Biochemist: The target is a Rap1a immunity protein domain-containing protein from a Gammaproteobacteria bacterium: MTSNYIHKQLIRHTLLSLWFLFVMANSANAADMAGRYLVSGVGKDSCRSFVDADGVGKSYYRTWLSGYITSHNYNSEETYSVVNKKTVDELEAWLRGYCFSNTTHTYEQAVKNLMRKLEYFKKKNFYDK

The starting binder is a 63-residue minibinder: QEYTKEELQYMIFGLKSDYDDKIEALAAKGGGEEEVDALAAEARREFRKKLSSLLRQLRKHSQ

This is the structural model for those sequences.
């Protein structure tokens, strides 16, 4: 009986299984290794700047929000639309209320909190109601 | 620091929106369960307290 052959096959299968577990554990998708990330565009602006923006400035924040939502939907599991049935006017009204209470926070922080609020009521699949 | 009428209206909108979401999420877990009903009652008390504070400030702008 070739006991060494059976042990070598067991070790190989165990190593392959550990490799799969290692690959699965390394599928995290957040920031650098220290948890840092750069915020681009008007997302780095203060809540004060957001709520004080004029008509042209408001369009920059709205466009940035749309890009953030799109990236969020793509990168979040089981997420077709985090916004679902809420209108952009409702989203902006919530963000203004948040920012009036948190004028030193960044616009990106406000939008990130909005995503957390919307998560439970998101549309998971294209065909969902 | 004193908030304007417009600021208070947006803050009240956000407060109500968050409360409505919390109540809807709790209802989806099963209304009538003792723990869920207790959480809903706590959420309502917190909402009423915060809303009363904002409404007091808002009424000052109508004087």
């Amino acid at each position: 009986m070739t006991s060494n052959y059976i042990h070598k096959q067991l070790i190989r299968h165990t190593l392959l299984s550990l490799w799969f577990l290692f690959v699965m554990a390394n599928s995290a998708n957040a920031a650098d290794m220290a948890g840092r990330y750069l915020v681009s565009g008007v997302g780095k602006d203060s809540c004060r700047s957001f709520v004080d923006a004029d008509g042209v400035g408001k369009s920059y924040y709205r466009t940035w929000l749309s890009g953030y939502i799109t990236s969020h939907n793509y990168n979040s599991e089981e997420t077709y639309s985090v916004v679902n049935k809420k209108t952009v006017d409702e989203l902006e009204a919530w963000l203004r209320g948040y920012c009036f209470s948190n004028t030193t926070h960044t616009y990106e922080q406000a939008v990130k909190n909005l995503m957390r609020k919307l998560e439970y009521f998101k549309k998971k699949n294209f065909y969902d109601k | 620091q004193e908030y304007t009428k417009e600021e208070l209206q947006y803050m009240i909108f956000g407060l109500k929106s968050d409360y409505d979401d919390k109540i809807e999420a709790l209802a989806a877990k099963g209304g009538g369960e003792e723990e869920v009903d207790a959480l809903a009652a706590e959420a309502r008390r917190e909402f009423r307290k915060k809303l009363s504070s904002l409404l007091r400030q808002l009424r000052k702008h109508s004087q």

How does it sit?

Structural biologist: Its first helix lies along the target. Binder E7 and M11 rest on target F100, Y10 on A93, R96 and F100, and F13 on A93 and W94. Binder E6 forms a salt bridge with target R96. Further along, binder S17 hydrogen-bonds to target K117, D18 and D21 pair with that lysine, and D18 also hydrogen-bonds to W94. Binder D21 and E24 lean on target F121, and A25 on Y120. All structures and substitution effects here are computed, not measured.

Biochemist: The best design so far is our template, and substitutions are always in the binder. Is the first trial, D18→T + D21→R, better, worse or a tie?

Structural biologist: Far worse, by prediction, with no reliable pose. Both aspartates paired with target K117. Threonine is neutral and arginine positive, so attraction may turn into repulsion.

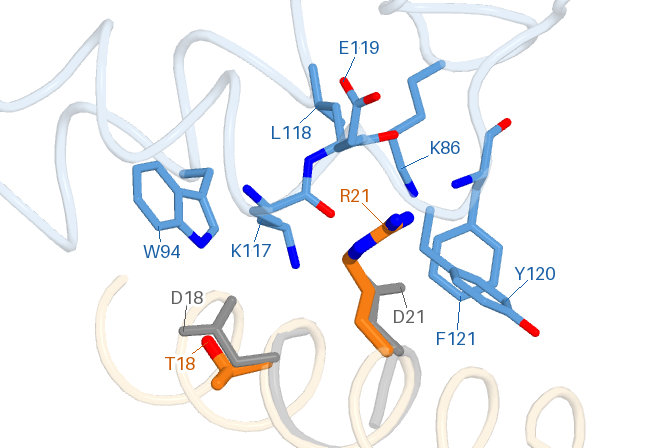
D18→T + D21→R overlaid on the template pose near target W94, K117 and F121, with old side chains gray, new ones orange and target residues blue. In every panel, a dashed line is a polar contact in that particular model; the description keeps to bonds found in a majority of the models.

Biochemist: How is binding affected by Y10→F + E24→D?

Structural biologist: Very negatively, in the prediction, which cannot place the binder confidently. Position 10 loses its hydroxyl, and the shorter acid at 24 may miss target F121, but the old contacts hardly explain so large a drop.

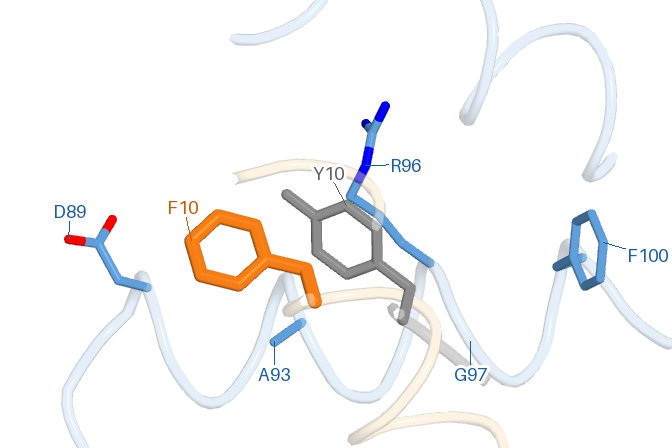
Y10→F beside target A93, R96 and F100.

Biochemist: True or false: with M11→I + S17→N, the binder no longer binds as well as the template.

Structural biologist: False; it is predicted to bind better, and becomes the template. Binder M11 lay against target F100, while branched I11 reaches G97 and S101 too. Binder N17 keeps a hydrogen bond to target K117 and adds one to E90, as an amide can both accept and donate. Either substitution could supply the gain.

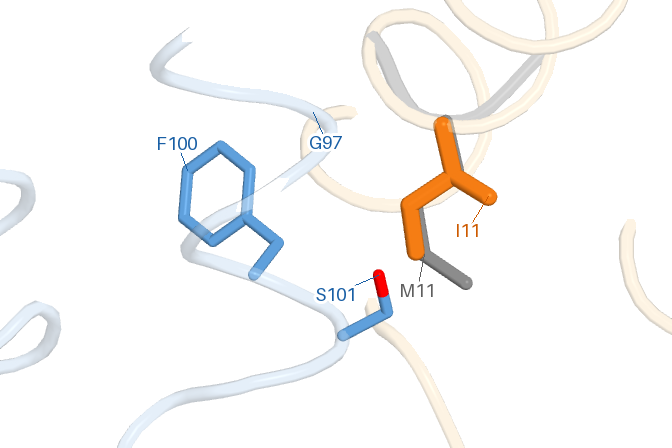
M11→I beside target G97, F100 and S101.

Biochemist: Would N17→H + D21→N hurt how it sticks?

Structural biologist: Yes, it is predicted to hurt badly. Binder H17 trades the hydrogen bonds to target E90 and K117 for one to K86, and rests on K86 and W94. Binder N21 still touches target F121 but loses the template's salt bridges to K86 and K117. Losing those links to K117 plausibly matters.

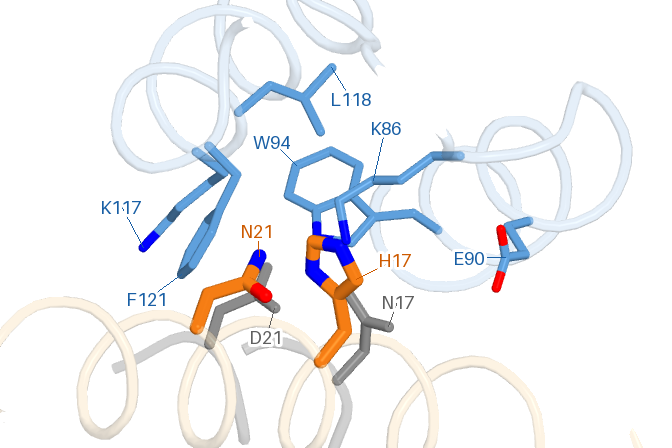
N17→H + D21→N among target K86, E90, W94, K117 and F121.

Biochemist: Which way does binding move with E7→N + K29→A?

Structural biologist: Sharply downward, as modelled, leaving no dependable pose. Binder E7 rested on target F100, which shorter asparagine may cover poorly, while K29 only grazed Y120. Those contacts leave the size of the loss unexplained.

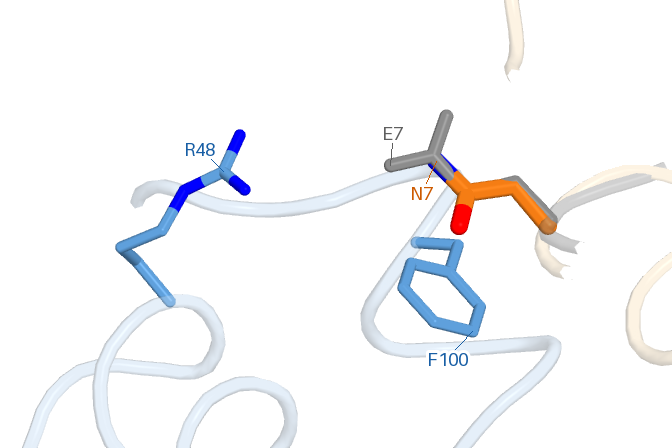
E7→N near target R48 and F100.

Biochemist: Does D18→I + D21→M reduce affinity?

Structural biologist: Yes, predicted affinity falls steeply, and the placement becomes uncertain. These hydrophobic side chains cannot replace the salt bridges to target K86 and K117, or the hydrogen bond to W94.

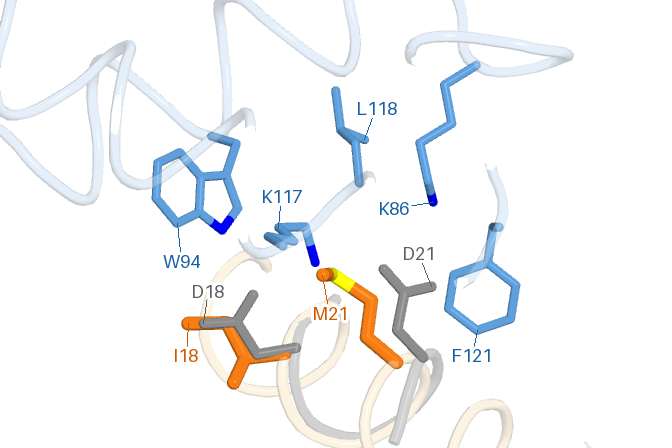
D18→I + D21→M overlaid on the template pose near target K86, W94 and K117.

Biochemist: How would you rate G14→K + E24→L?

Structural biologist: Much worse, computationally, with no trustworthy pose. Binder G14 just brushed target W94, and a long lysine may not fit there. Leucine could in principle replace binder E24 against target F121, but its effect cannot be separated.

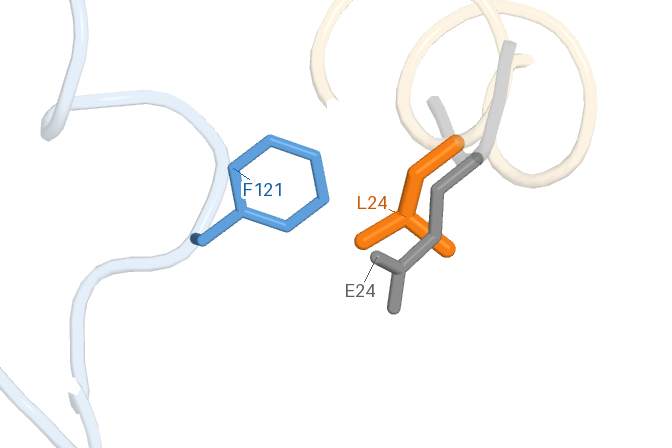
E24→L overlaid on the template pose beside target F121.

Biochemist: What does D21→M + E24→Q do to binding?

Structural biologist: The predicted effect is strongly negative. Both new residues still touch target F121, and binder M21 and D18 lie against K117. But the salt bridges from position 21 vanish, as do the hydrogen bonds from binder N17 to target E90 and K117. Packing apparently cannot replace that polar network.

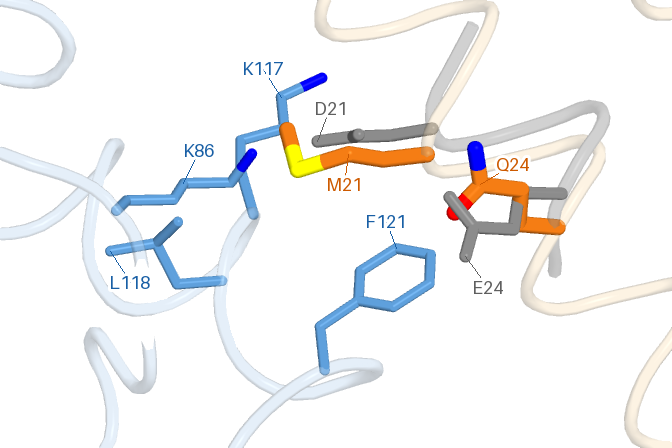
D21→M + E24→Q near target K86, K117 and F121.

Biochemist: True or false: E7→W + A25→H binds less well than the template.

Structural biologist: True, far less well in the prediction, and no firm pose emerges. Binder E7 lay on target F100, and A25 sat against Y120 with a backbone hydrogen bond. Either new ring might crowd its neighbour.

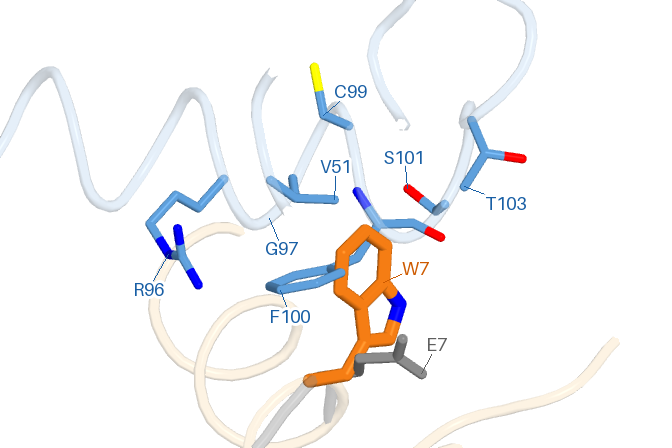
E7→W overlaid on the template pose near target R96, F100 and S101.

Biochemist: Would Y3→L + N17→H hurt?

Structural biologist: Yes, it is expected to hurt greatly, and the binder's position is unresolved. Binder Y3, in a loop, only skimmed target F100 and S101. Histidine again replaces the amide linking target E90 and K117, making it the likelier cause, though it is never tried alone.

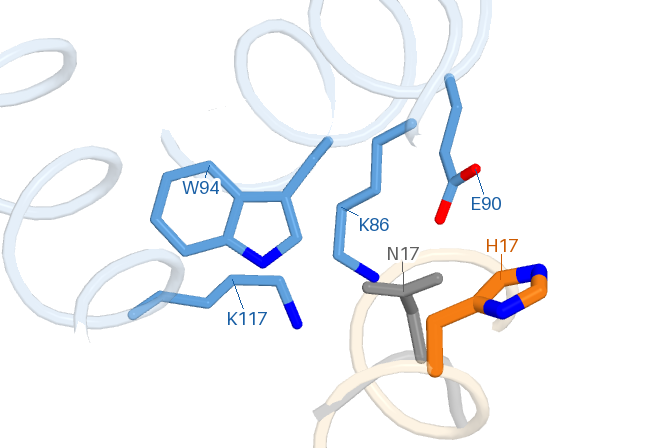
N17→H overlaid on the template pose near target K86, E90, W94 and K117.

Biochemist: In which direction does G14→A + S53→E take binding?

Structural biologist: Upward: predicted binding improves, and this becomes the template. Where binder G14 hardly reached target W94, alanine's methyl nestles against W94 and G97. Binder N17 gains packing on W94 and a backbone hydrogen bond to K117. Position 53, on the binder's second helix, has no lasting target contact before or after. Alanine, which also favors helices, is the likelier contributor, but is not isolated.

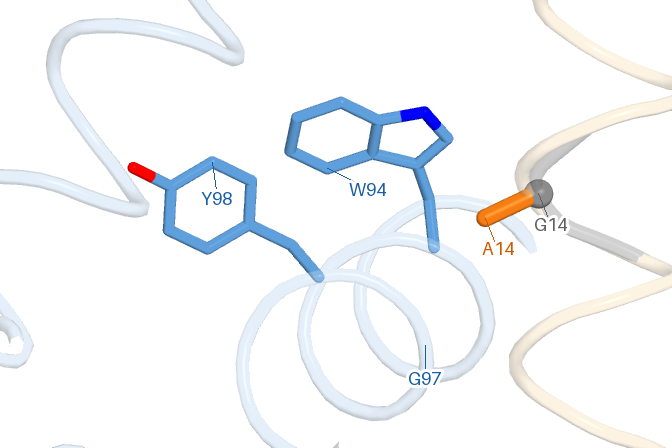
G14→A beside target W94, G97 and Y98.

Biochemist: Does A14→E + D18→N lower affinity?

Structural biologist: Yes, the computed drop is large, with no convincing pose. Glutamate brings bulk and charge where a methyl met target W94 and G97. Asparagine keeps the shape of binder D18 but cannot form its salt bridge with target K117.

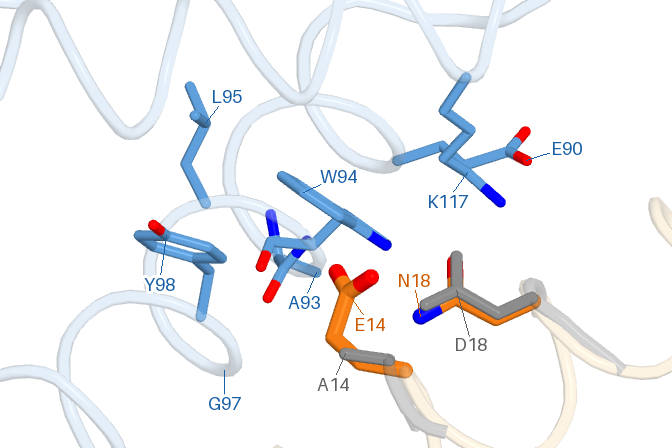
A14→E + D18→N overlaid on the template pose near target W94, G97 and K117.

Biochemist: Better, worse or a tie for D21→S + E24→N?

Structural biologist: Far worse, as predicted, without a settled pose. Serine gives up the charge that paired with target K86 and K117, and both shorter side chains may offer less to F121.

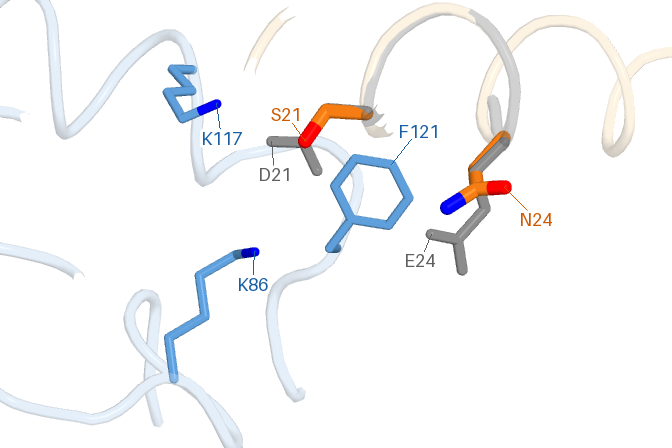
D21→S + E24→N overlaid on the template pose near target K86, K117 and F121.

Biochemist: How does binding respond to N17→D + D18→N?

Structural biologist: Very poorly in the prediction, and the pose is uncertain. The swap preserves net charge, but moves the acid from binder position 18, where it met target W94 and K117, to 17, near acidic target E90. Where the charge sits seems to matter.

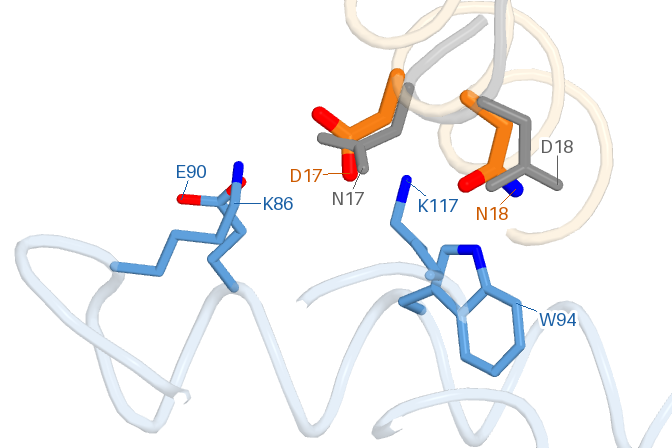
N17→D + D18→N overlaid on the template pose near target E90, W94 and K117.

Biochemist: True or false: I11→K + A14→R falls short of the template.

Structural biologist: True, by a wide predicted margin, with no credible placement. Binder I11 and A14 both packed against target G97, which has no side chain and lets a helix approach closely. Long, charged replacements probably spoil that fit.

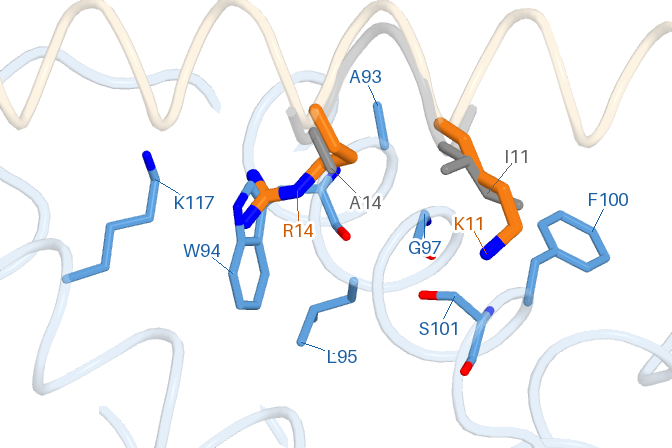
I11→K + A14→R overlaid on the template pose near target W94, G97, F100 and S101.

Biochemist: Would E6→W + Y10→A harm binding?

Structural biologist: Yes, severe harm is predicted, and no reliable pose remains. Tryptophan cannot form the salt bridge to target R96, and alanine removes the ring that covered A93, R96 and F100.

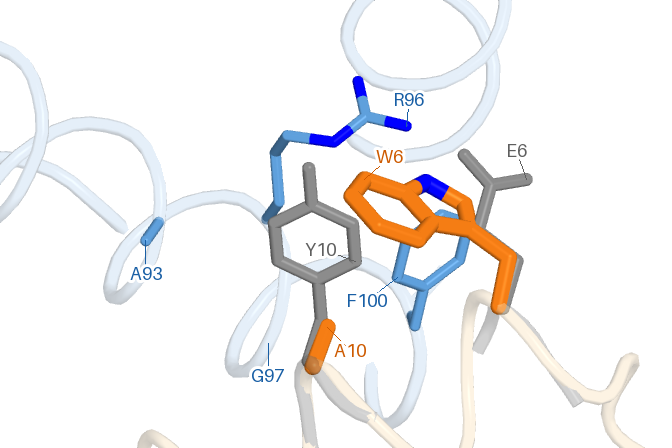
E6→W + Y10→A overlaid on the template pose near target A93, R96 and F100.

Biochemist: Which way does binding go with F13→L + N17→D?

Structural biologist: Downward, a plain predicted loss rather than a drastic one. Binder F13 lay on target A93 and W94, whereas leucine scarcely reaches A93. Binder D17 keeps the backbone hydrogen bond to target K117 and forms a salt bridge with it, but loses the E90 hydrogen bond and W94 packing. The new bridge apparently does not cover the combined losses.

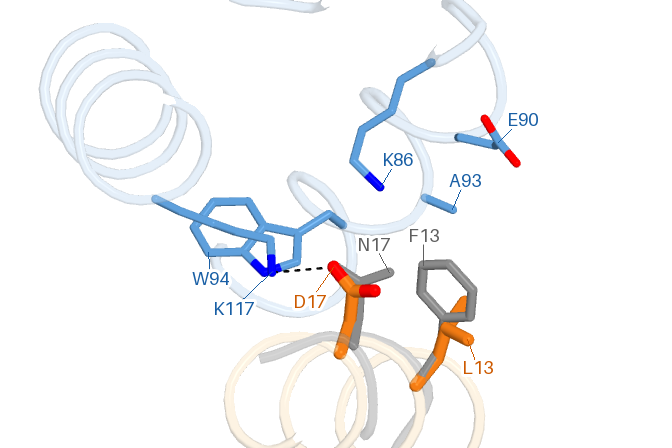
F13→L + N17→D near target E90, A93, W94 and K117.

Biochemist: Does Y10→W + D18→E weaken affinity?

Structural biologist: Yes, predicted affinity drops greatly, and the binder is not placed with confidence. Both keep their chemical class but grow. Tryptophan may fit poorly on target A93, R96 and F100, and glutamate may overshoot the geometry linking W94 and K117.

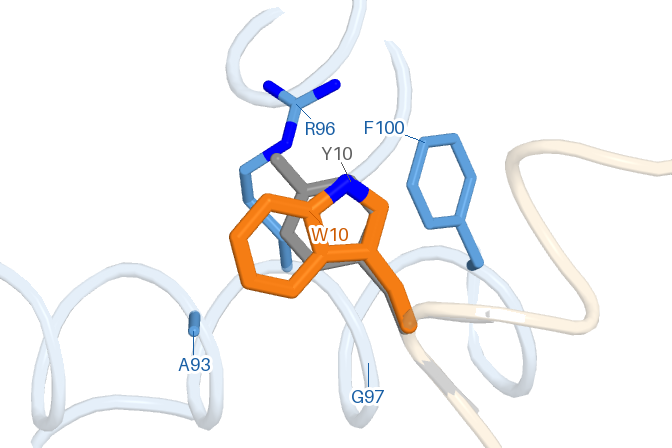
Y10→W overlaid on the template pose near target A93, R96 and F100.

Biochemist: Which design is best overall?

Structural biologist: The one carrying M11→I + G14→A + S17→N + S53→E, predicted to bind far better than the start, with a confidently modelled interface: QEYTKEELQYIIFALKNDYDDKIEALAAKGGGEEEVDALAAEARREFRKKLSELLRQLRKHSQ

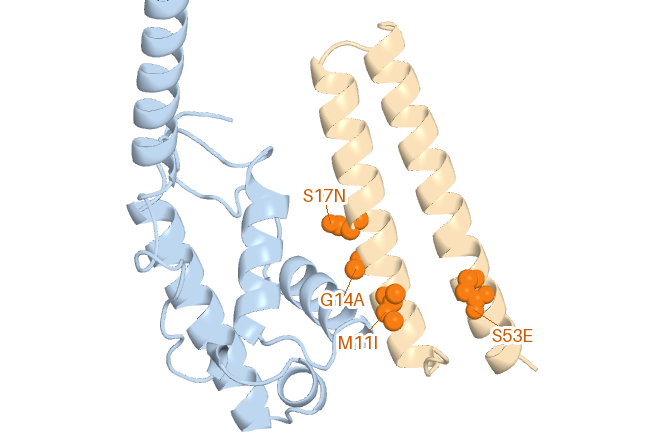
The final complex, with the target pale blue, the binder pale orange and side chains that differ from the start as orange spheres.

Biochemist: So what does this target want from a binder?

Structural biologist: The predictions favor a helix combining close packing with precisely placed polar groups, although paired substitutions make each position's role an inference. For packing, they favor binder Y10 over target A93, R96 and F100, F13 over A93 and W94, branched I11 over G97, F100 and S101, and small A14 against W94 and G97.

For polar contacts, they favor an amide at binder 17 linking target E90 and K117, aspartate at 18 for W94 and K117, and aspartate at 21 for K86 and K117. At the edges, binder E6 pairs with target R96, E7 rests on F100, E24 on F121, and the alanines at 25 and 28 on Y120.

The predictions argue against removing either aspartate's charge, putting long charged residues at binder 11 or 14, or using histidine or aspartate at 17. Even conservative replacements at 10, 18 and 24 appear only in variants predicted to bind far worse.